Client: A tyrosine sits on a loop of this binding site, just past the end of a strand. It belongs to the target, a DUF190 domain-containing protein from Actinomycetes: MKLSGPARRLSIFIGESDQHHHEPLYHEIVRRARNAGLAGASVFRGIEGYGASSHIHTTRILSLSEDLPLVVIIVDTEAKIEAFLPQLDELIGEGLVIIDDVEVIKYVGRKPEPGSEPGPEGDDAAAHRRHRWGRS

The starting design is a 72-residue minibinder: GDEEKRNTDAFLFVFQYEAEDGGKIVTRVSIWRILVRKKTGRHSKIEIDMRKSDPEFPALMERARKIVRPLQ

Structure prediction before any mutation:
Amino acid sequence: MKLSGPARRLSIFIGESDQHHHEPLYHEIVRRARNAGLAGASVFRGIEGYGASSHIHTTRILSLSEDLPLVVIIVDTEAKIEAFLPQLDELIGEGLVIIDDVEVIKYVGRKPEPGSEPGPEGDDAAAHRRHRWGRS
Amino acid sequence: GDEEKRNTDAFLFVFQYEAEDGGKIVTRVSIWRILVRKKTGRHSKIEIDMRKSDPEFPALMERARKIVRPLQ
């Protein structure tokens, strides 16, 4: 699968101690993202977090001090991200979920089985532009 | 201002990670400030990334905390 050009970045802000059926919520989100065939999911643990006085729970994250915030980041096509959102409606009772537009410069997915043998020459290399990620 | 704070929800999320810089592993921080307008749900975001050892980091954090603190 190839992911390049216009895409969506889904950012899911929850607490490290949040649970779903006695399992860590972040783990369930990652598991569902994998089962939905999303390109990947990354979990970042914050060293600090804070929310405004809304009921949406970021104040609870800050006020608990020992329950650090997490963000789960998923980047994929608009269609795949939109199809995944109903599962978040189910999982996230408290938290912040945002979507941003991004441009994917390079994504190289790995298959479980190595397809790395030097066999077929690649497709017409001019059909794709590749740039090093993070270098501009 | 005060009116802007009443009309928006503000969130602060700060993460750290290890990265190579000049052949050394350093700790970097990413500071995300997200404002969500209460009426529309639209958001804006500022992401700032720097070394955790950057002398400006403590002051930046103090300003960020003030911005997200609710008005009394």

How do they meet?

Consultant: All structures and binding changes here are computed, and no measurement confirms them. The binder's first strand forms backbone hydrogen bonds with target Ile47, Glu48, that tyrosine, Tyr50, and Ala52. Its second strand covers a hydrophobic patch around target Phe13, while its third faces target Arg9, Ile98 and Asp100. Each step makes replacements in the running best, initially this design.

Client: Can the variant with p.Phe13Met and p.Ile34Arg out-bind the running best?

Consultant: No, it is predicted to fall far short. Binder Phe13 rests against target Phe13 and Pro69, and binder Ile34 against target Phe13, Leu96 and Ile98. The variant has no reliable placement. Losing a ring and pushing a charge into that greasy patch could both hurt.

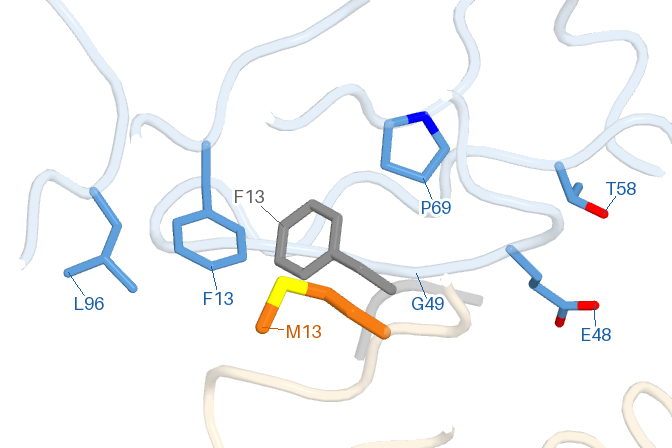
p.Phe13Met near target Phe13 and Pro69, with the old side chain gray, the new one orange and target residues blue. In every panel, a dashed line is a polar contact in that particular model; the text follows the consensus of the predictions, so the two can differ.

Client: Is p.Leu12Met with p.Val36Ala bad news for binding?

Consultant: Yes, the prediction is worse, with no dependable pose. Binder Leu12, on the first strand, lies against target Tyr50 and bonds to its backbone; binder Val36 only grazes target Leu96. Flexible methionine may fit the ring less snugly, but the two effects are inseparable.

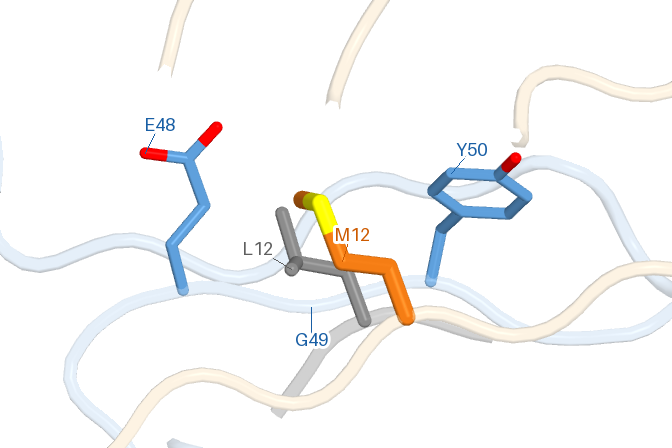
p.Leu12Met beside target Glu48, Gly49 and Tyr50.

Client: Comment on whether p.Glu47Ile with p.Arg69Pro favours or disfavours binding.

Consultant: It is predicted to do neither, so the starting design stays. The binder's third strand loses its salt bridge from Glu47 to target Arg9. In a shifted pose, helical Pro69 of the binder meets target Ala52, and binder Phe15 reaches target Phe13. Either the bridge matters little or the new packing offsets it.

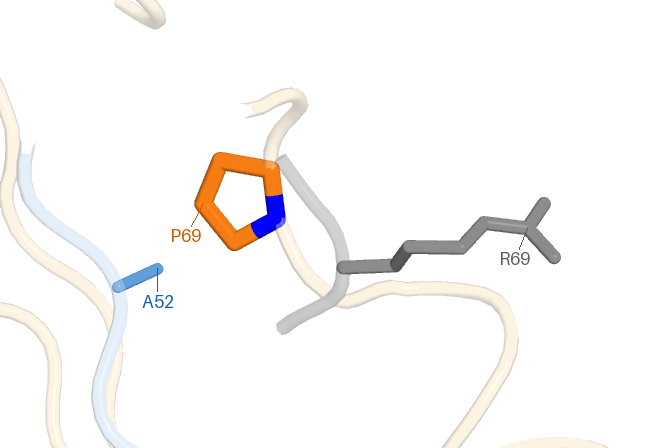
p.Arg69Pro near target Ala52, with the old binder overlaid on the new pose.

Client: After p.Phe13Asn, p.Phe15Glu and p.Pro70Leu, how well does it bind?

Consultant: Probably far less well, and the modelled placement becomes uncertain. Binder Pro70 has no stable contact, but both first-strand rings do, with Phe15 against target Phe44. An amide and a carboxylate are likely poor partners for that nonpolar surface.

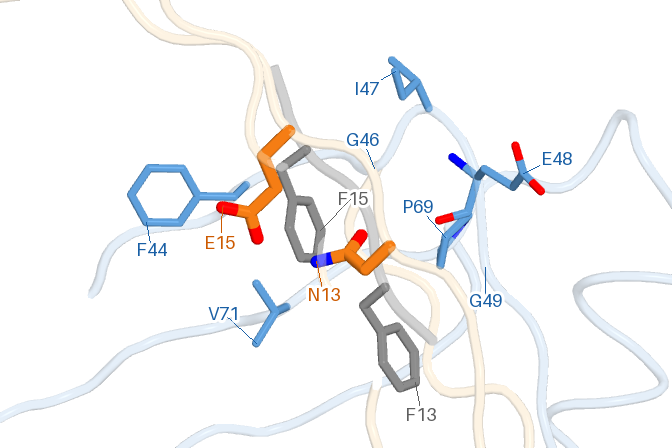
p.Phe13Asn and p.Phe15Glu overlaid on the earlier pose, near target Phe44, Pro69 and Val71.

Client: Can p.Ala10Leu, p.Leu12Gln and p.Gln16Leu together beat the running best?

Consultant: No, predicted binding falls short, without a trustworthy pose. All three lie on the binder's first strand, where Ala10 bonds to the backbone of target Ala52, Leu12 covers target Tyr50 and Gln16 touches target Ile47. Changing their bulk and polarity may upset the strand pairing.

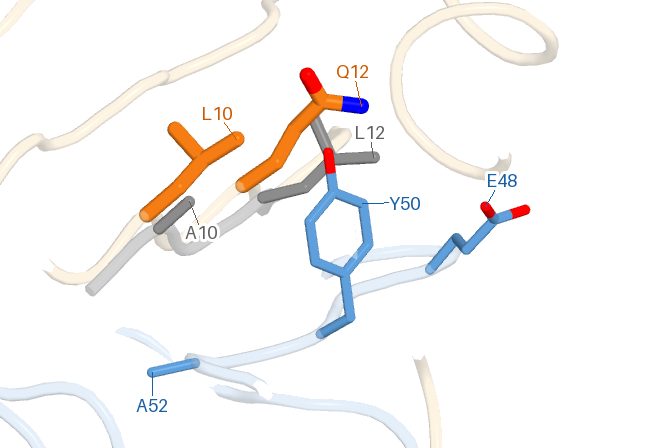
p.Leu12Gln and p.Ala10Leu near target Glu48, Tyr50 and Ala52.

Client: Are p.Val36Glu and p.Lys45Arg bad news?

Consultant: Yes, binding is expected to weaken, and no clear pose emerges. Binder Lys45 lies on target Ile98 and pairs with target Asp100, but is also near the positive target Arg9. Arginine keeps that conflict, while binder Glu36 would bring charge toward target Leu96. Either might be responsible.

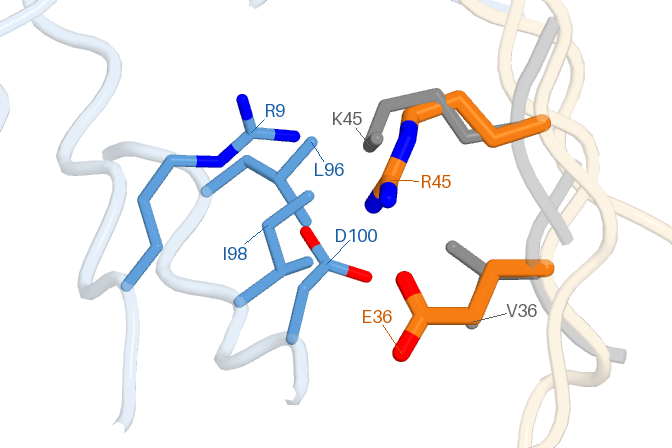
p.Lys45Arg and p.Val36Glu overlaid on the earlier pose, near target Arg9, Leu96, Ile98 and Asp100.

Client: Comment on the effect of p.Ala10Ile, p.Phe11Gln and p.Arg65Asn.

Consultant: They strongly disfavour predicted binding, leaving the placement unresolved. Binder Phe11 contacts target Gly51, Ile56 and Leu96, and binder Arg65 reaches from the second helix to form a salt bridge with target Glu48. The variant gives up both ring and charge, and adds bulk beside target Ala52, so several causes are plausible.

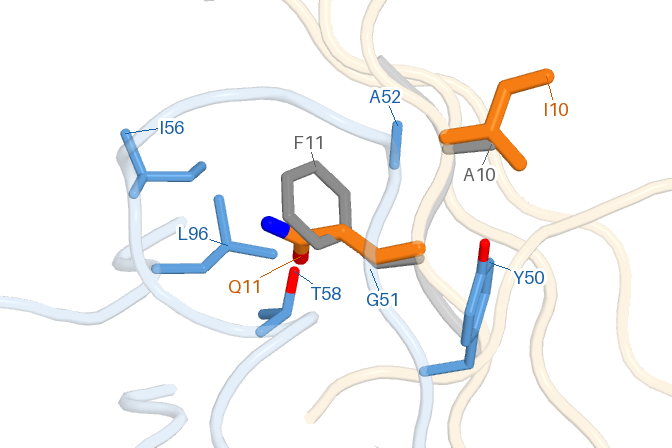
p.Phe11Gln and p.Ala10Ile overlaid on the earlier pose, near target Ala52, Ile56 and Leu96.

Client: How well does it bind after p.Met61Leu and p.Pro70Ser?

Consultant: Probably better than before, and this becomes the running best. Neither new residue, both on the binder's second helix, holds a contact, though Met61 used to brush target Glu48. The pose shifts: binder Phe15 gains target Phe13, binder Lys45 leaves target Ile98, binder Val68 leaves target Tyr50, and binder Glu47 nears the like-charged target Asp100. These mixed changes don't explain the gain; removing proline may steady the helix.

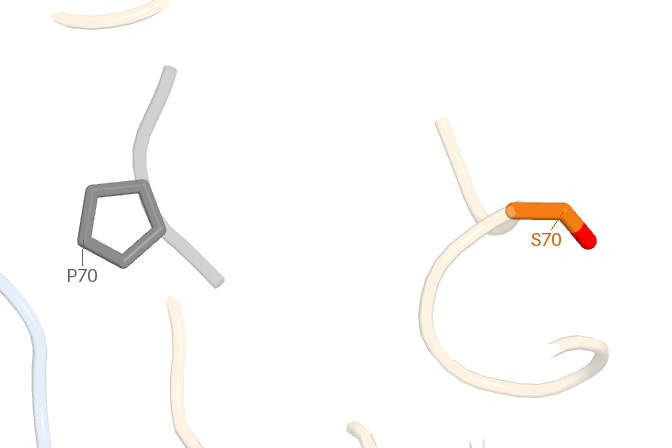
p.Pro70Ser, with the old binder overlaid on the new pose and no target residue close enough to draw.

Client: Can p.Val14Ser with p.Phe15Lys out-bind that design?

Consultant: No, it is predicted to fall far short, with no convincing pose. Binder Val14 packs and pairs its backbone with target Ile47 and Glu48. Binder Phe15 now nestles among target Phe13, Phe44, Arg45, Gly46, Leu70 and Val71. Serine favours strands less than valine does, and lysine would probably bury a charge.

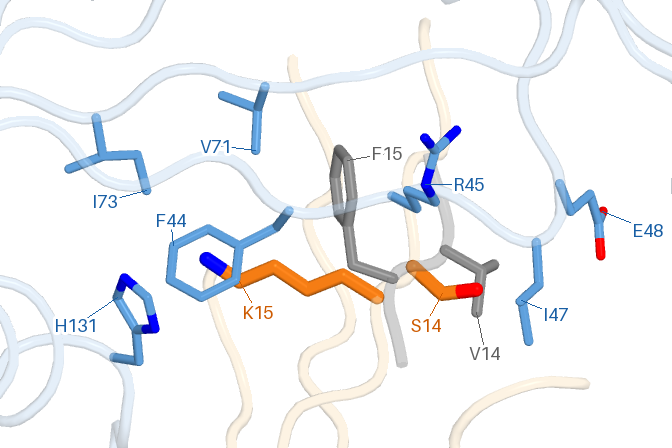
p.Phe15Lys and p.Val14Ser overlaid on the earlier pose, near target Phe44, Ile47, Glu48 and Val71.

Client: Is the combination of p.Phe11His, p.Phe15Trp and p.Arg65Gln bad news?

Consultant: Yes, very bad in the prediction, which finds no firm placement. Tryptophan may be too large for the hollow holding binder Phe15. However, histidine is also more polar against target Ile56 and Leu96, and glutamine cannot form the salt bridge to target Glu48.

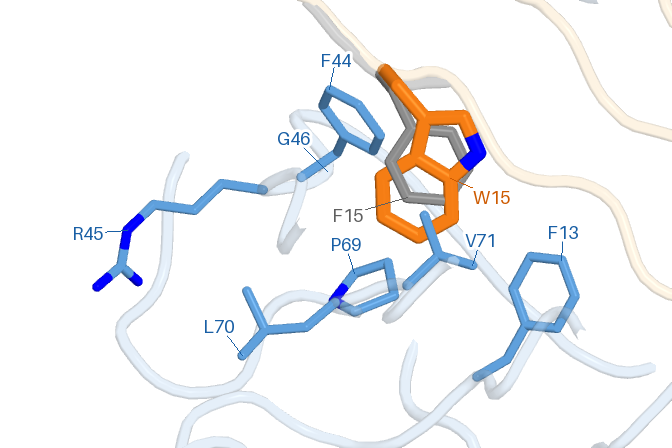
p.Phe15Trp overlaid on the earlier pose, among target Phe13, Phe44, Leu70 and Val71.

Client: Comment on whether p.Leu12Ile with p.Phe13Met favours binding.

Consultant: It heavily disfavours computed binding, and the pose is again uncertain. Both remain hydrophobic, which suggests that shape matters: isoleucine branches closer to the backbone beside target Tyr50, and methionine offers no flat ring to target Phe13 and Pro69.

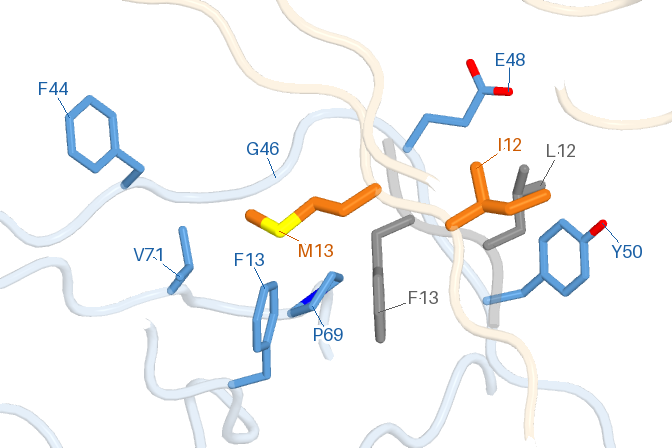
p.Phe13Met and p.Leu12Ile near target Phe13, Tyr50 and Pro69.

Client: After p.His43Phe and p.Lys45Ser, how well does it bind?

Consultant: Probably better, so both replacements enter the running best. On the binder's third strand, Phe43 trades a hydrogen bond to target Asp100 for wider packing across target Ile98, Ile99 and Asp100. Binder Ser45 gives up the salt bridge to Asp100 but also ends the repulsion with target Arg9, against which binder Trp32 now settles as the pose shifts. Relieving that repulsion may help, though neither replacement is tested alone.

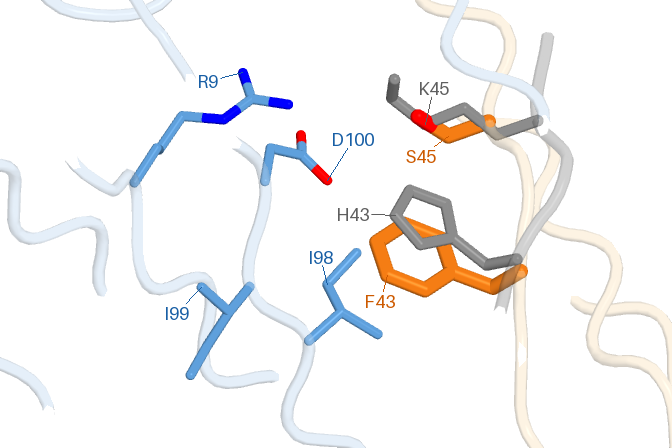
p.His43Phe and p.Lys45Ser near target Arg9, Ile98, Ile99 and Asp100, with the old binder overlaid on the new pose.

Client: Can p.Leu12Ile, p.Arg28Ala and p.Arg42Leu outdo it?

Consultant: No, predicted binding is far weaker, with no secure pose. Neither binder arginine has a lasting target contact, so suspicion falls on disturbing binder Leu12 against target Tyr50. The other two could still affect the binder's fold.

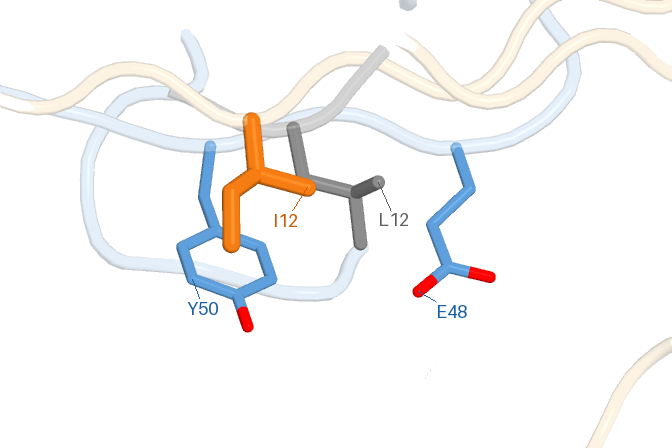
p.Leu12Ile overlaid on the earlier pose, beside target Glu48 and Tyr50.

Client: Are p.Leu35Ala, p.Phe43His and p.Val68Met bad news?

Consultant: No, they are predicted to be good news, and all are carried forward. The pose shifts, and the restored binder His43 touches target Ile98 and regains its hydrogen bond to target Asp100. Binder position 35 has no stable contact either way, and Met68 loses the contact with target Tyr50 that Val68 had recovered. The hydrogen bond may contribute, but its share is unknown.

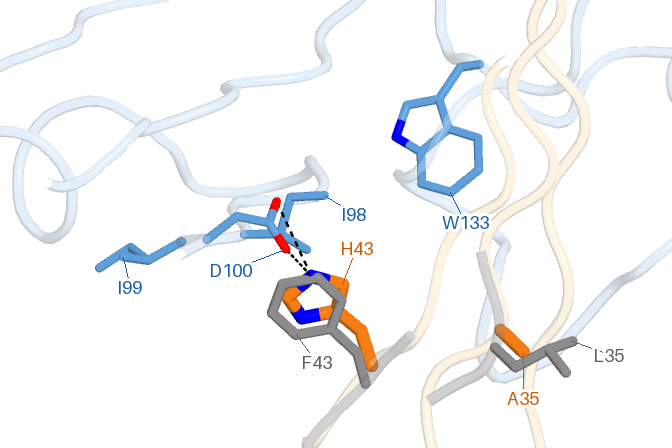
p.Phe43His and p.Leu35Ala, with target Ile98, Ile99, Asp100 and Trp133.

Client: Comment on p.Asp9Tyr, p.Val14Ile and p.His43Tyr together.

Consultant: They sharply disfavour predicted binding, and the contacts don't show why. In a shifted pose, binder Tyr9 newly skims target Ala52, Ser53 and Ser54. Binder Ile14 keeps valine's contacts, while binder Tyr43 keeps histidine's and adds a hydrogen bond to the backbone of target Ile99. Extra contacts need not mean a better design.

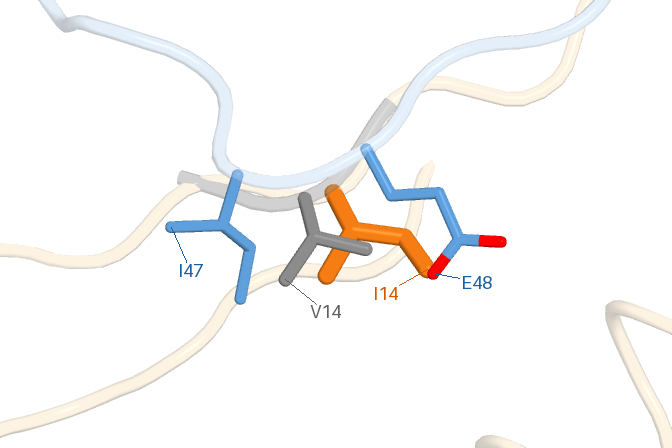
p.Val14Ile beside target Ile47 and Glu48.

Client: How well does it bind after p.Arg65Leu and p.Gln72Asn?

Consultant: Probably far less well. Binder Leu65 merely grazes target Glu48, and terminal Asn72 loses glutamine's light contact with target Thr59, Arg60 and Ile61. As the pose shifts, binder Phe15 slips off target Pro69. Binder Arg69 takes over the salt bridge to Glu48, apparently without making up the loss.

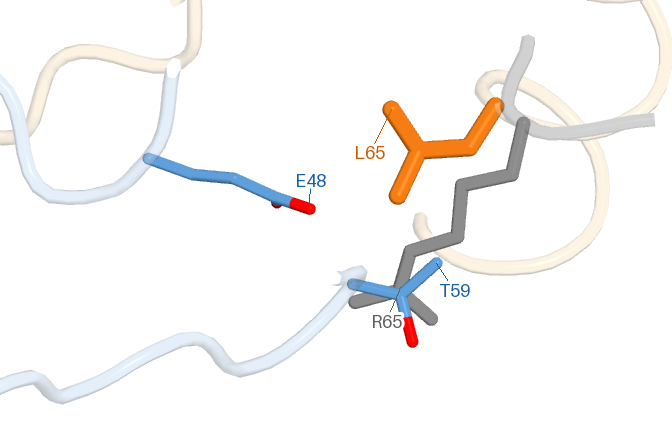
p.Arg65Leu near target Glu48 and Thr59, with the old binder overlaid on the new pose.

Client: Which design is best overall?

Consultant: The one carrying p.Leu35Ala, p.Lys45Ser, p.Met61Leu, p.Val68Met and p.Pro70Ser. It is predicted to bind far better than the start, with a confidently modelled interface: GDEEKRNTDAFLFVFQYEAEDGGKIVTRVSIWRIAVRKKTGRHSSIEIDMRKSDPEFPALLERARKIMRSLQ

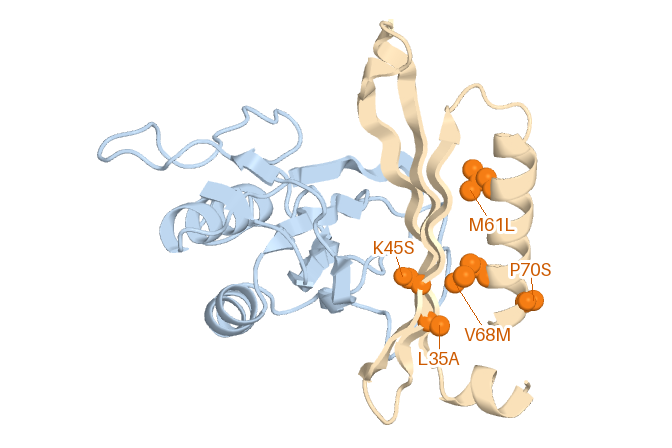
The final complex, with the target pale blue, the binder pale orange and side chains that differ from the start as orange spheres.

Client: What does this target want from a binder?

Consultant: The predictions favour a strand paired with the backbone of target Arg45, Ile47, Glu48 and Tyr50. Along it, keep binder Leu12 and Val14, with phenylalanines at 11, 13 and 15 facing target Leu96, Phe13, Pro69 and Phe44. Binder Trp32 and Ile34 complete the hydrophobic cover.

At the rim, they favour binder Arg65 against target Glu48, a hydrogen-bonding binder His43 by target Asp100, and a small neutral residue at binder position 45, near target Arg9. The salt bridge from binder Glu47 looks more negotiable.

Avoid polar or charged residues on the hydrophobic patch, and be wary of even conservative swaps in the first strand. Since every step combines replacements, each single-position preference remains an inference.